Reshaping a minibinder against a bacterial DUF366 protein

The target was a bacterial protein containing a DUF366 domain. Its binding site was a mostly helical surface, where aromatic side chains lay among charged and polar ones.

Target sequence: MFTRFIDQKIDYDGSQLRPHFIYENFGLIGDAIIAFRGKASVLDHLVDLEDKKKEAFIYSEDMLHFIVEHFDLDLEKAVLRQRLLIAIIKETLEVFIDKPIVRMGDDLFIDDRKLSVSIATKSLVSTLIHTGINVKSDNAPVAAIGLKDLGLENRVEYLGRFIVQRYGMEMESINLAKAKVRGVF

The starting design, an 89-residue minibinder: MTNKEKLEKLKEMAESDEEIDKEELMDLLVPMTFAVMKVKKGSGKKKFLNFMDYLTEITEEGEKKIKVTPELREKLKEMIKIFEEEVLN

The predicted pose of the binder on its target:
């Protein structure tokens, strides 16, 4: 799969979580993960049905975003990949931080403060994931923590590059793992 | 690209006279840091991460080129030595 860090600021409003966004804007054709930095302000494109019913919204002034597109339509597989991405993010951050990071499903917490947002969904042609890691935690609608609070403000680009490559390597490793085994009888 | 090939490319960049491409440098440094992180014993992980902090200090967001100063060249040589000793040996 393709992996790329986009070093241009992109403000995320949820409209970017759609089929072929990565192809149309960056020319990557096929399964891909991108990372980018920017604001998050999601109200009208809110995908989570509980959040929509509660009229909740996503807001951050500075977030490290990931968008993943896989050209397969299995939503359960997309949710598993989403949680694998969250686990990769947790493992990566544990290199830099001594505080415990708690994963609860597709969420990450430090000191009971929310570090991340994430959703997996599907389109007519693909499954899609958005995951965001707070860089700044100010003005969030919930108790939040960000990479700046953890002393990682200056490593956001490196973290983004590392995580997308790590995810891509995991997908290659999975493809190898399923090809190198024999069945049991 | 093998770890040996990555190291040889990094050596070529360290010998650049004027500027190096940031994307090319990061495309080498990220997988090389992966390889160093797999080494259970050694100082390489911390030194590669400290080099990343240095790169952030000397570059602005959106910059595509990095000037090769004597300081940058010495740090690149240090990273080359660590990678060769801890990953390739």
């Amino acid at each position: 799969m393709f992996t790329r860090f986009i070093d241009q600021k992109i403000d995320y409003d949820g409209s970017q979580l759609r089929p072929h966004f990565i192809y149309e804007n960056f020319g990557l054709i096929g399964d891909a993960i991108i990372a980018f930095r920017g604001k998050a302000s999601v109200l009208d494109h809110l995908v989570d049905l509980e959040d929509k019913k509660k009229e909740a919204f996503i807001y951050s002034e500075d977030m490290l975003h990931f968008i993943v597109e896989h050209f397969d339509l299995d939503l359960e597989k997309a949710v598993l990949r989403q949680r694998l991405l969250i686990a990769i993010i947790k493992e990566t951050l544990e290199v830099f931080i001594d505080k415990p990071i708690v994963r609860m499903g597709d969420d990450l917490f430090i000191d009971d403060r929310k570090l991340s947002v994430s959703i997996a969904t599907k389109s007519l042609v693909s499954t899609l994931i958005h995951t965001g890691i707070n860089v700044k935690s100010d003005n969030a609608p919930v108790a939040a923590i960000g990479l700046k609070d953890l002393g990682l403000e200056n490593r956001v680009e490196y973290l983004g590059r590392f995580i997308v490559q790590r995810y891509g390597m995991e997908m290659e490793s999975i493809n190898l793992a399923k090809a190198k085994v024999r069945g049991v009888f | 690209m093998t770890n040996k090939e990555k190291l040889e490319k990094l050596k070529e960049m360290a010998e650049s006279d004027e500027e190096i491409d940031k994307e090319e440098l990061m495309d080498l440094l990220v997988p090389m840091t992966f390889a160093v992180m797999k080494v259970k014993k050694g100082s390489g992980k911390k030194k590669f991460l400290n080099f990343m902090d240095y790169l952030t200090e000397i570059t602005e967001e959106g910059e595509k080129k990095i000037k090769v100063t004597p300081e940058l060249r010495e740090k690149l040589k240090e990273m080359i030595k660590i990678f060769e000793e801890e990953v390739l040996n």

All structures and binding effects here were computed rather than measured, and may be mistaken.

The binder's helix 2 lay along the target helix carrying E157, Y158, R161, F162 and Q165, while its helix 3 reached the target's F96, R155 and Y158. Each step mutated the running best and was compared with it.

Step 1, D53->L in helix 3, ranked lower than the starting design. The aspartate had formed a salt bridge with the target's R155, and with leucine the binder could not be placed reliably. Leaving that arginine without its negative partner was the likely cost.

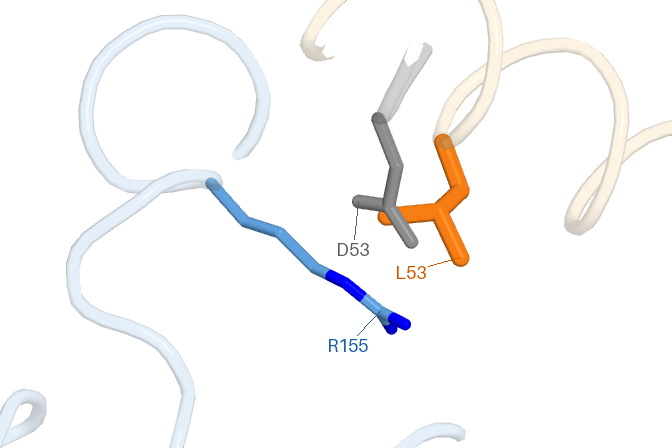
D53->L beside target R155, with the old side chain gray, the new one orange and target residues blue. These views use one predicted model apiece and draw its polar contacts as dashes; the text counts only contacts that most of the models share.

Step 2, K22->A in helix 2, gave a much poorer predicted binder. The lysine had paired with the target's E157, and the alanine variant had no dependable binding position. Alanine gives up both charge and reach, so either loss could have mattered.

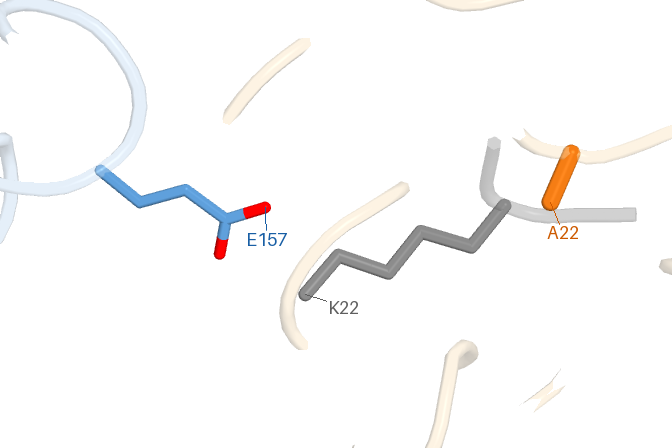
K22->A beside target E157.

Step 3, P31->S in helix 2, ranked far higher and became the running best. Proline had only grazed the target's Q165, whereas serine made a backbone hydrogen bond with it. The binder's D27 also gained a backbone hydrogen bond with Q165 and a salt bridge to target R161. Proline lacks the amide hydrogen that helices rely on, so removing it may have let this stretch settle against the target.

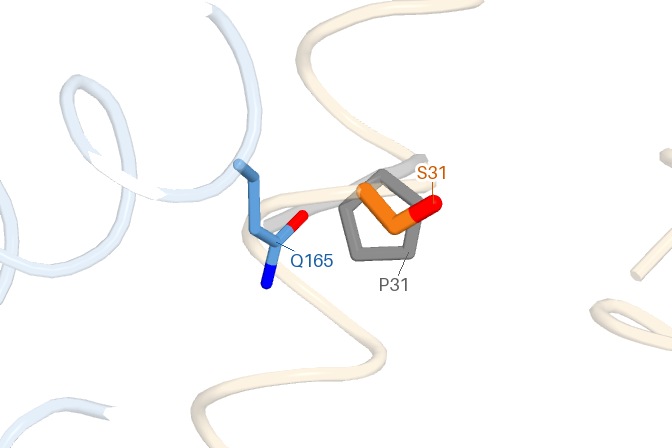
P31->S beside target Q165.

Step 4, S31->Y, was computed to be strongly unfavorable. Tyrosine lost the bond with target Q165 and found no lasting partner. Elsewhere the binder's D27, V30 and T33 gained contacts, but its F34 left target M169 and its D53 lost a hydrogen bond to target Y158. The bulky ring may have shifted how the helices sat.

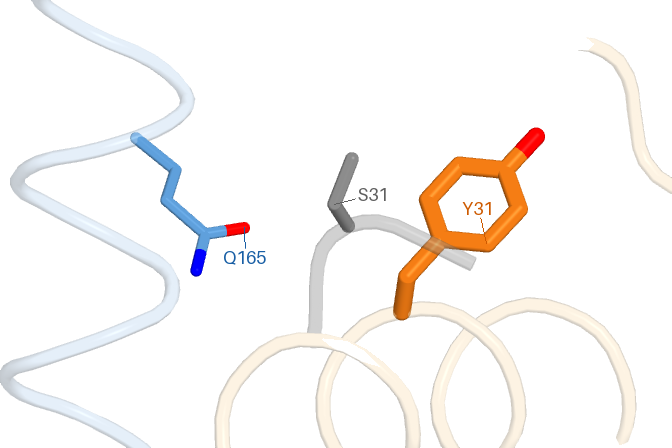
S31->Y beside target Q165.

Step 5, T56->L in helix 3, ranked lower. Threonine had brushed the target's N154 and Y158, while leucine rested against E157 and Y158. The added contact did not help, perhaps because it put a greasy group beside a charged glutamate.

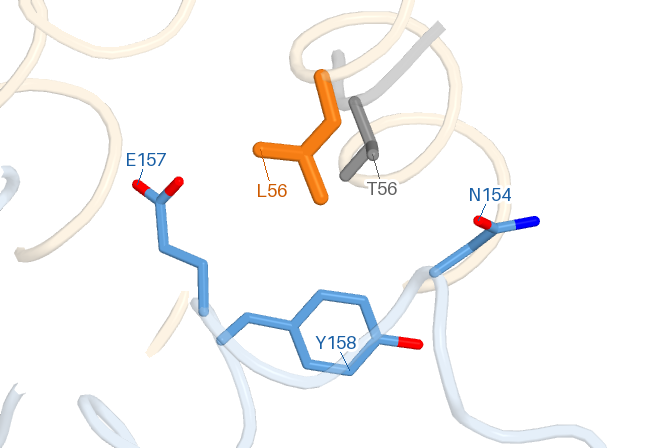
T56->L near target N154, E157 and Y158.

In step 6, D53->N made a far poorer predicted binder. Aspartate had held target R155 by a salt bridge and Y158 by a hydrogen bond, and with asparagine the binder's placement became uncertain. The two side chains are nearly the same size, which pointed to the charge as the important feature.

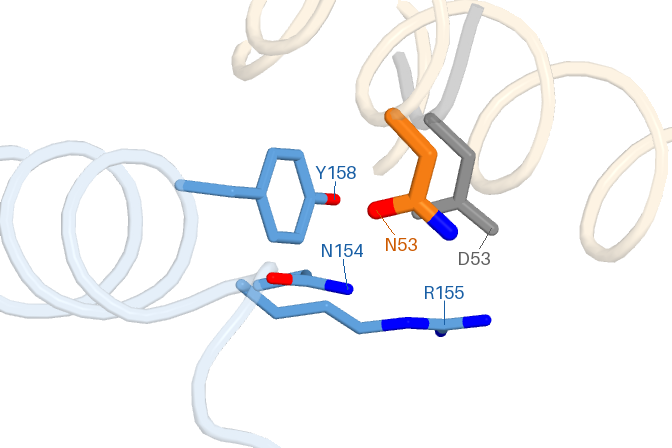
D53->N near target N154, R155 and Y158.

Step 7, E23->D in helix 2, was computed to be favorable and was carried forward. Both acids formed a salt bridge with target R161, and both sat near the like charges of target D7 and E157. The unchanged contacts did not explain the gain.

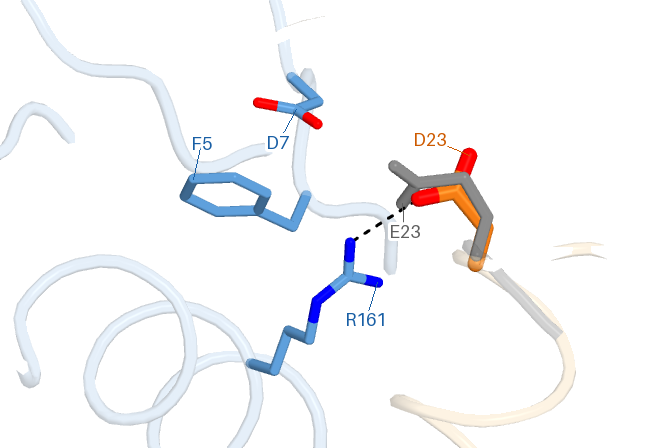
E23->D near target F5, D7 and R161.

Step 8, F34->L in helix 2, ranked higher and was kept. Phenylalanine had spread across the target's F162, Q165, R166 and M169. Leucine retained only F162 and R166, and the binder's M37 lost touch with target V95. A smaller hydrophobic side chain may simply have fitted more comfortably.

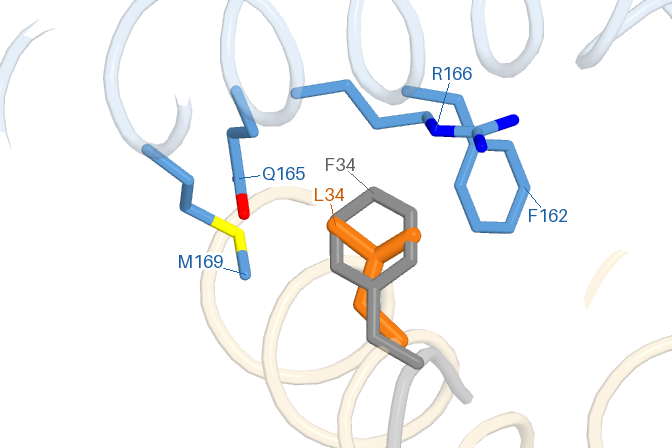
F34->L among target F162, Q165, R166 and M169.

Step 9 combined L49->I and M52->L in helix 3, giving a better predicted binder and a new running best. Position 49 stayed against target F96 but gave up F162, while position 52 kept target Y158 and picked up F162. The pair may have covered this aromatic patch more snugly, though neither mutation was tested alone.

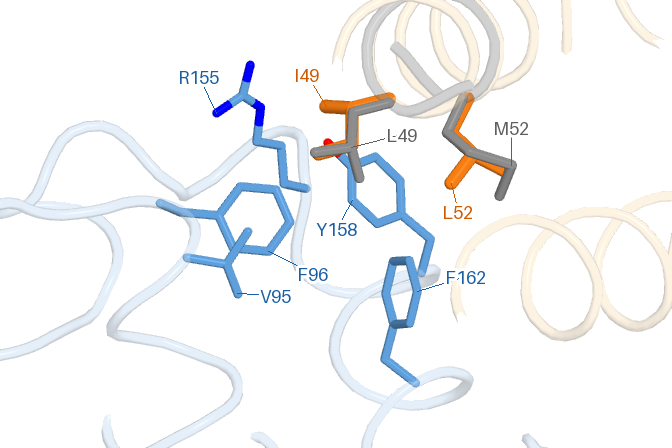
L49->I and M52->L near target V95, F96, R155, Y158 and F162.

Step 10, I49->R, ranked far lower. Arginine still lay against target F96, and the binder's V30 and L34 gained contacts. However, its T33 and L52 came away from target F162, and its D53 lost the hydrogen bond to target Y158. A long, charged side chain probably disturbed the hydrophobic packing.

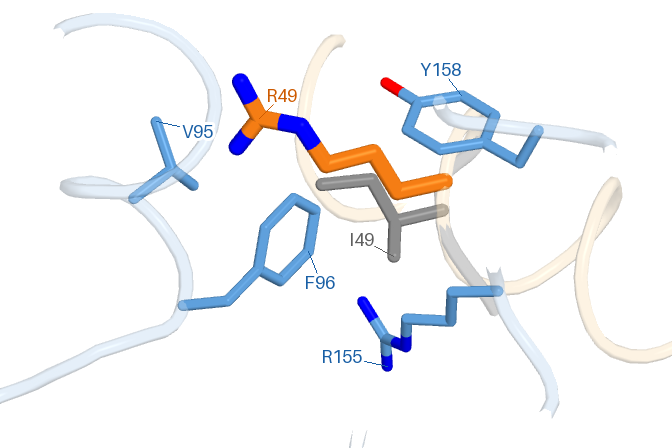
I49->R near target V95, F96, R155 and Y158.

Step 11 paired D23->W with D27->Y in helix 2 and was computed to be highly unfavorable. Both aspartates had formed salt bridges with target R161, and D27 had also bonded with target Q165. The variant found no convincing position on the target. Lost charge or added bulk at either site could have been responsible.

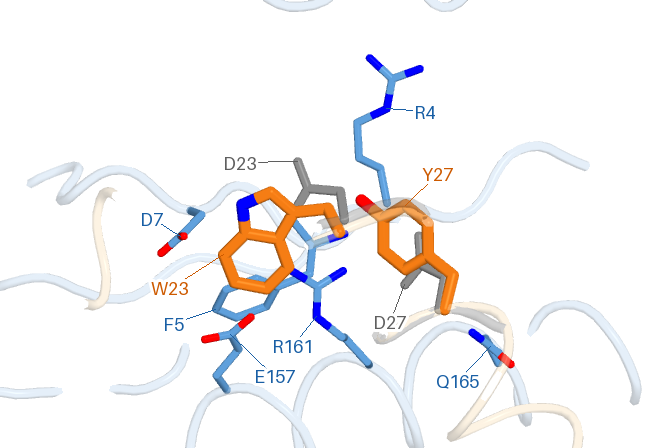
D23->W and D27->Y, laid onto the earlier design's pose, near target D7, E157, R161 and Q165.

In step 12, V30->Q and M37->L in helix 2 together ranked much lower. Valine had nestled among the target's R161, F162 and Q165, and methionine had leaned on F162. Afterward the arrangement of the complex was uncertain. A polar glutamine in so central a spot was a plausible cause, but the two effects could not be separated.

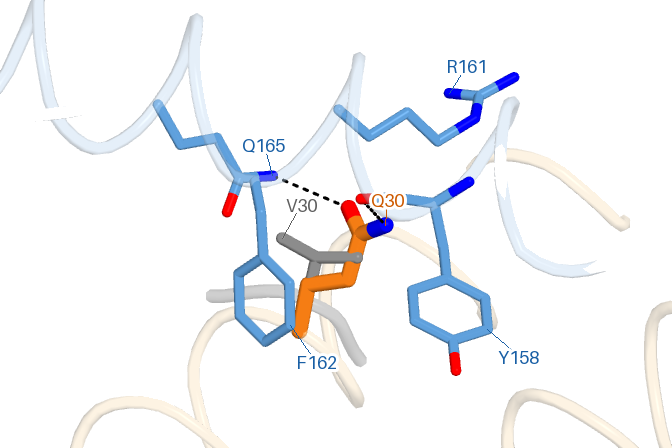
V30->Q among target Y158, R161, F162 and Q165.

Step 13, K22->Y, ranked about level with the running best and was not adopted. Lysine's salt bridges to target D7 and E157 gave way to a glancing contact with R161. The binder's G62 lost its backbone hydrogen bond to D7, while its M26 gained contact with target Y158. Those salt bridges appeared dispensable in this design.

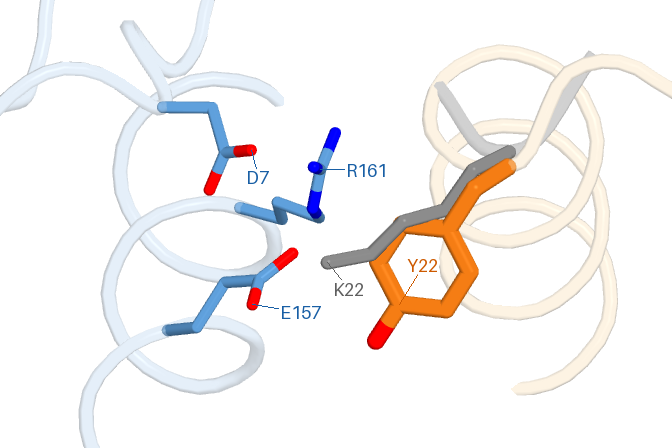
K22->Y near target D7, E157 and R161.

Step 14, K38->Y in helix 2 with D53->Q in helix 3, produced a poorer predicted binder. Position 38 lost its faint contact with target M169. Glutamine at 53 preserved both the hydrogen bond and the packing with target Y158, but lacked the salt bridge to R155.

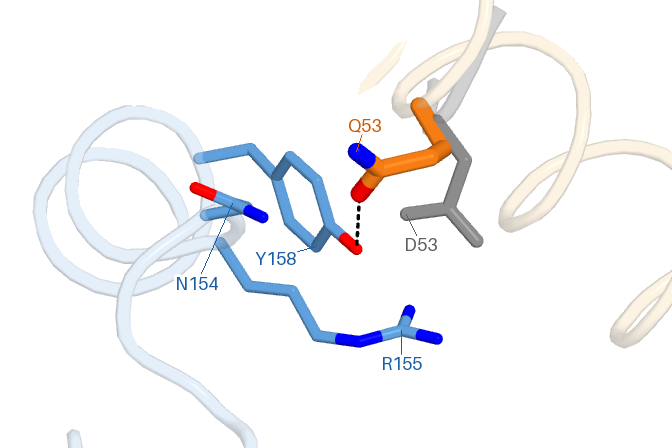
D53->Q near target N154, R155 and Y158.

Step 15, K22->H, was computed to be roughly neutral, so lysine stayed. Histidine only skimmed the target's D7, E157 and R161, and both the salt bridges and the bond from binder G62 disappeared. Side-chain size may have mattered more than charge here, although alanine had been tried in an earlier design.

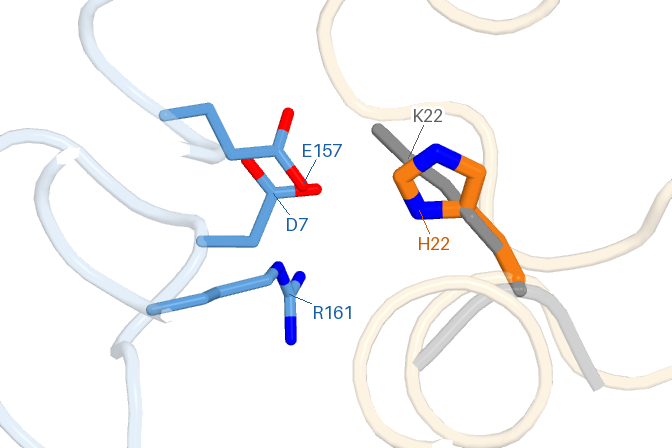
K22->H near target D7, E157 and R161.

Step 16, K38->Y alone, left the ranking essentially unchanged and was not kept. Lysine had hardly reached target M169, and tyrosine made no consistent contact. This suggested that D53->Q had caused the decline in step 14.

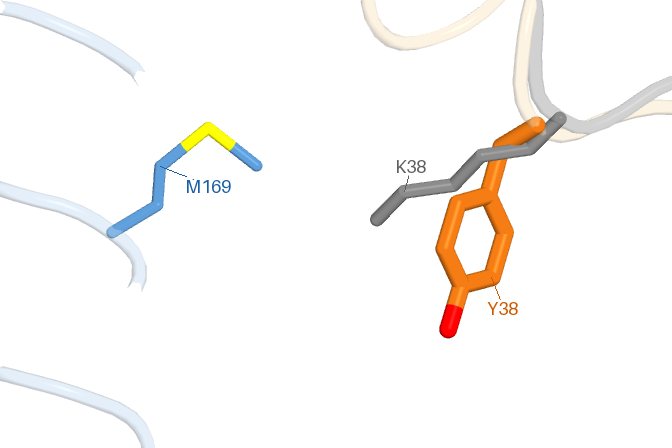
K38->Y beside target M169.

Step 17 joined I49->A in helix 3 with E63->P in a loop, and ranked far lower. Alanine lost isoleucine's contact with target F96 and only grazed Y158. Proline lost glutamate's light touch on target D7, and the binder's neighboring G62 no longer bonded to D7. A hydrophobic gap, a stiffened loop or both could have accounted for the drop.

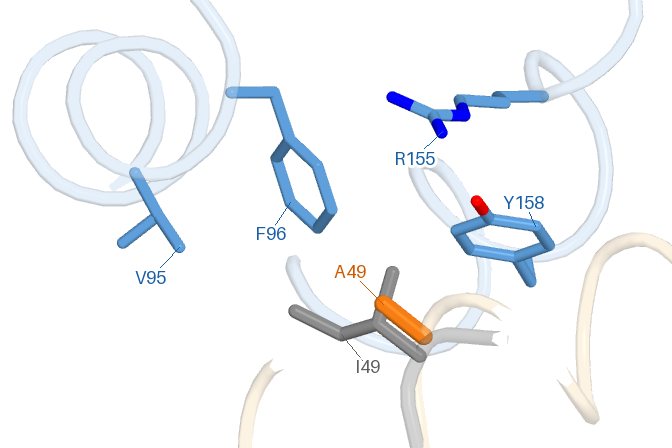
I49->A near target V95, F96, R155 and Y158.

The best design overall came from step 9. It carried E23->D, P31->S, F34->L, L49->I and M52->L, ranked far higher than the start, and had a confidently predicted interface.

Final sequence: MTNKEKLEKLKEMAESDEEIDKDELMDLLVSMTLAVMKVKKGSGKKKFINFLDYLTEITEEGEKKIKVTPELREKLKEMIKIFEEEVLN

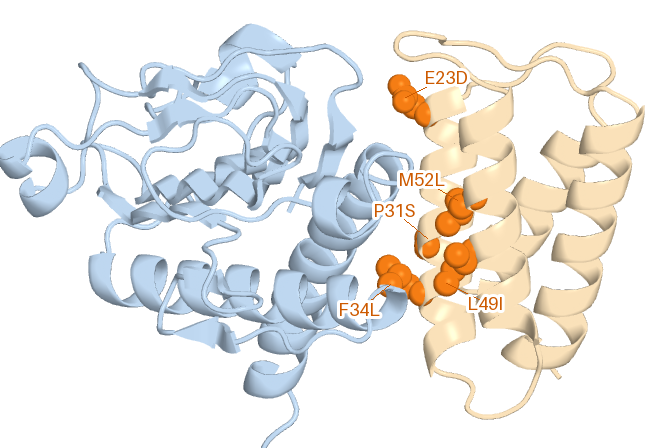
The final complex, with the target pale blue, the binder pale orange and side chains that differ from the start as orange spheres.

For this target, the predictions favored medium-sized hydrophobic side chains over the aromatic patch of F96, Y158 and F162. The binder's L34, I49 and L52 filled that role alongside V30, T33 and M37. Around them, the predictions favored acids facing the target's arginines: D23 and D27 toward R161, and D53 toward R155, where every design with a neutral replacement ranked lower. At binder position 31, beside target Q165, a small serine was strongly preferred to proline or tyrosine.

Binder position 22 accepted lysine, tyrosine or histidine but fared badly with alanine, and position 38 tolerated tyrosine. The predictions argued against arginine at 49 and leucine at 56. With less certainty, because the mutations came in pairs, they also discouraged aromatics at 23 and 27, glutamine at 30, alanine at 49 and proline in the loop that met target D7.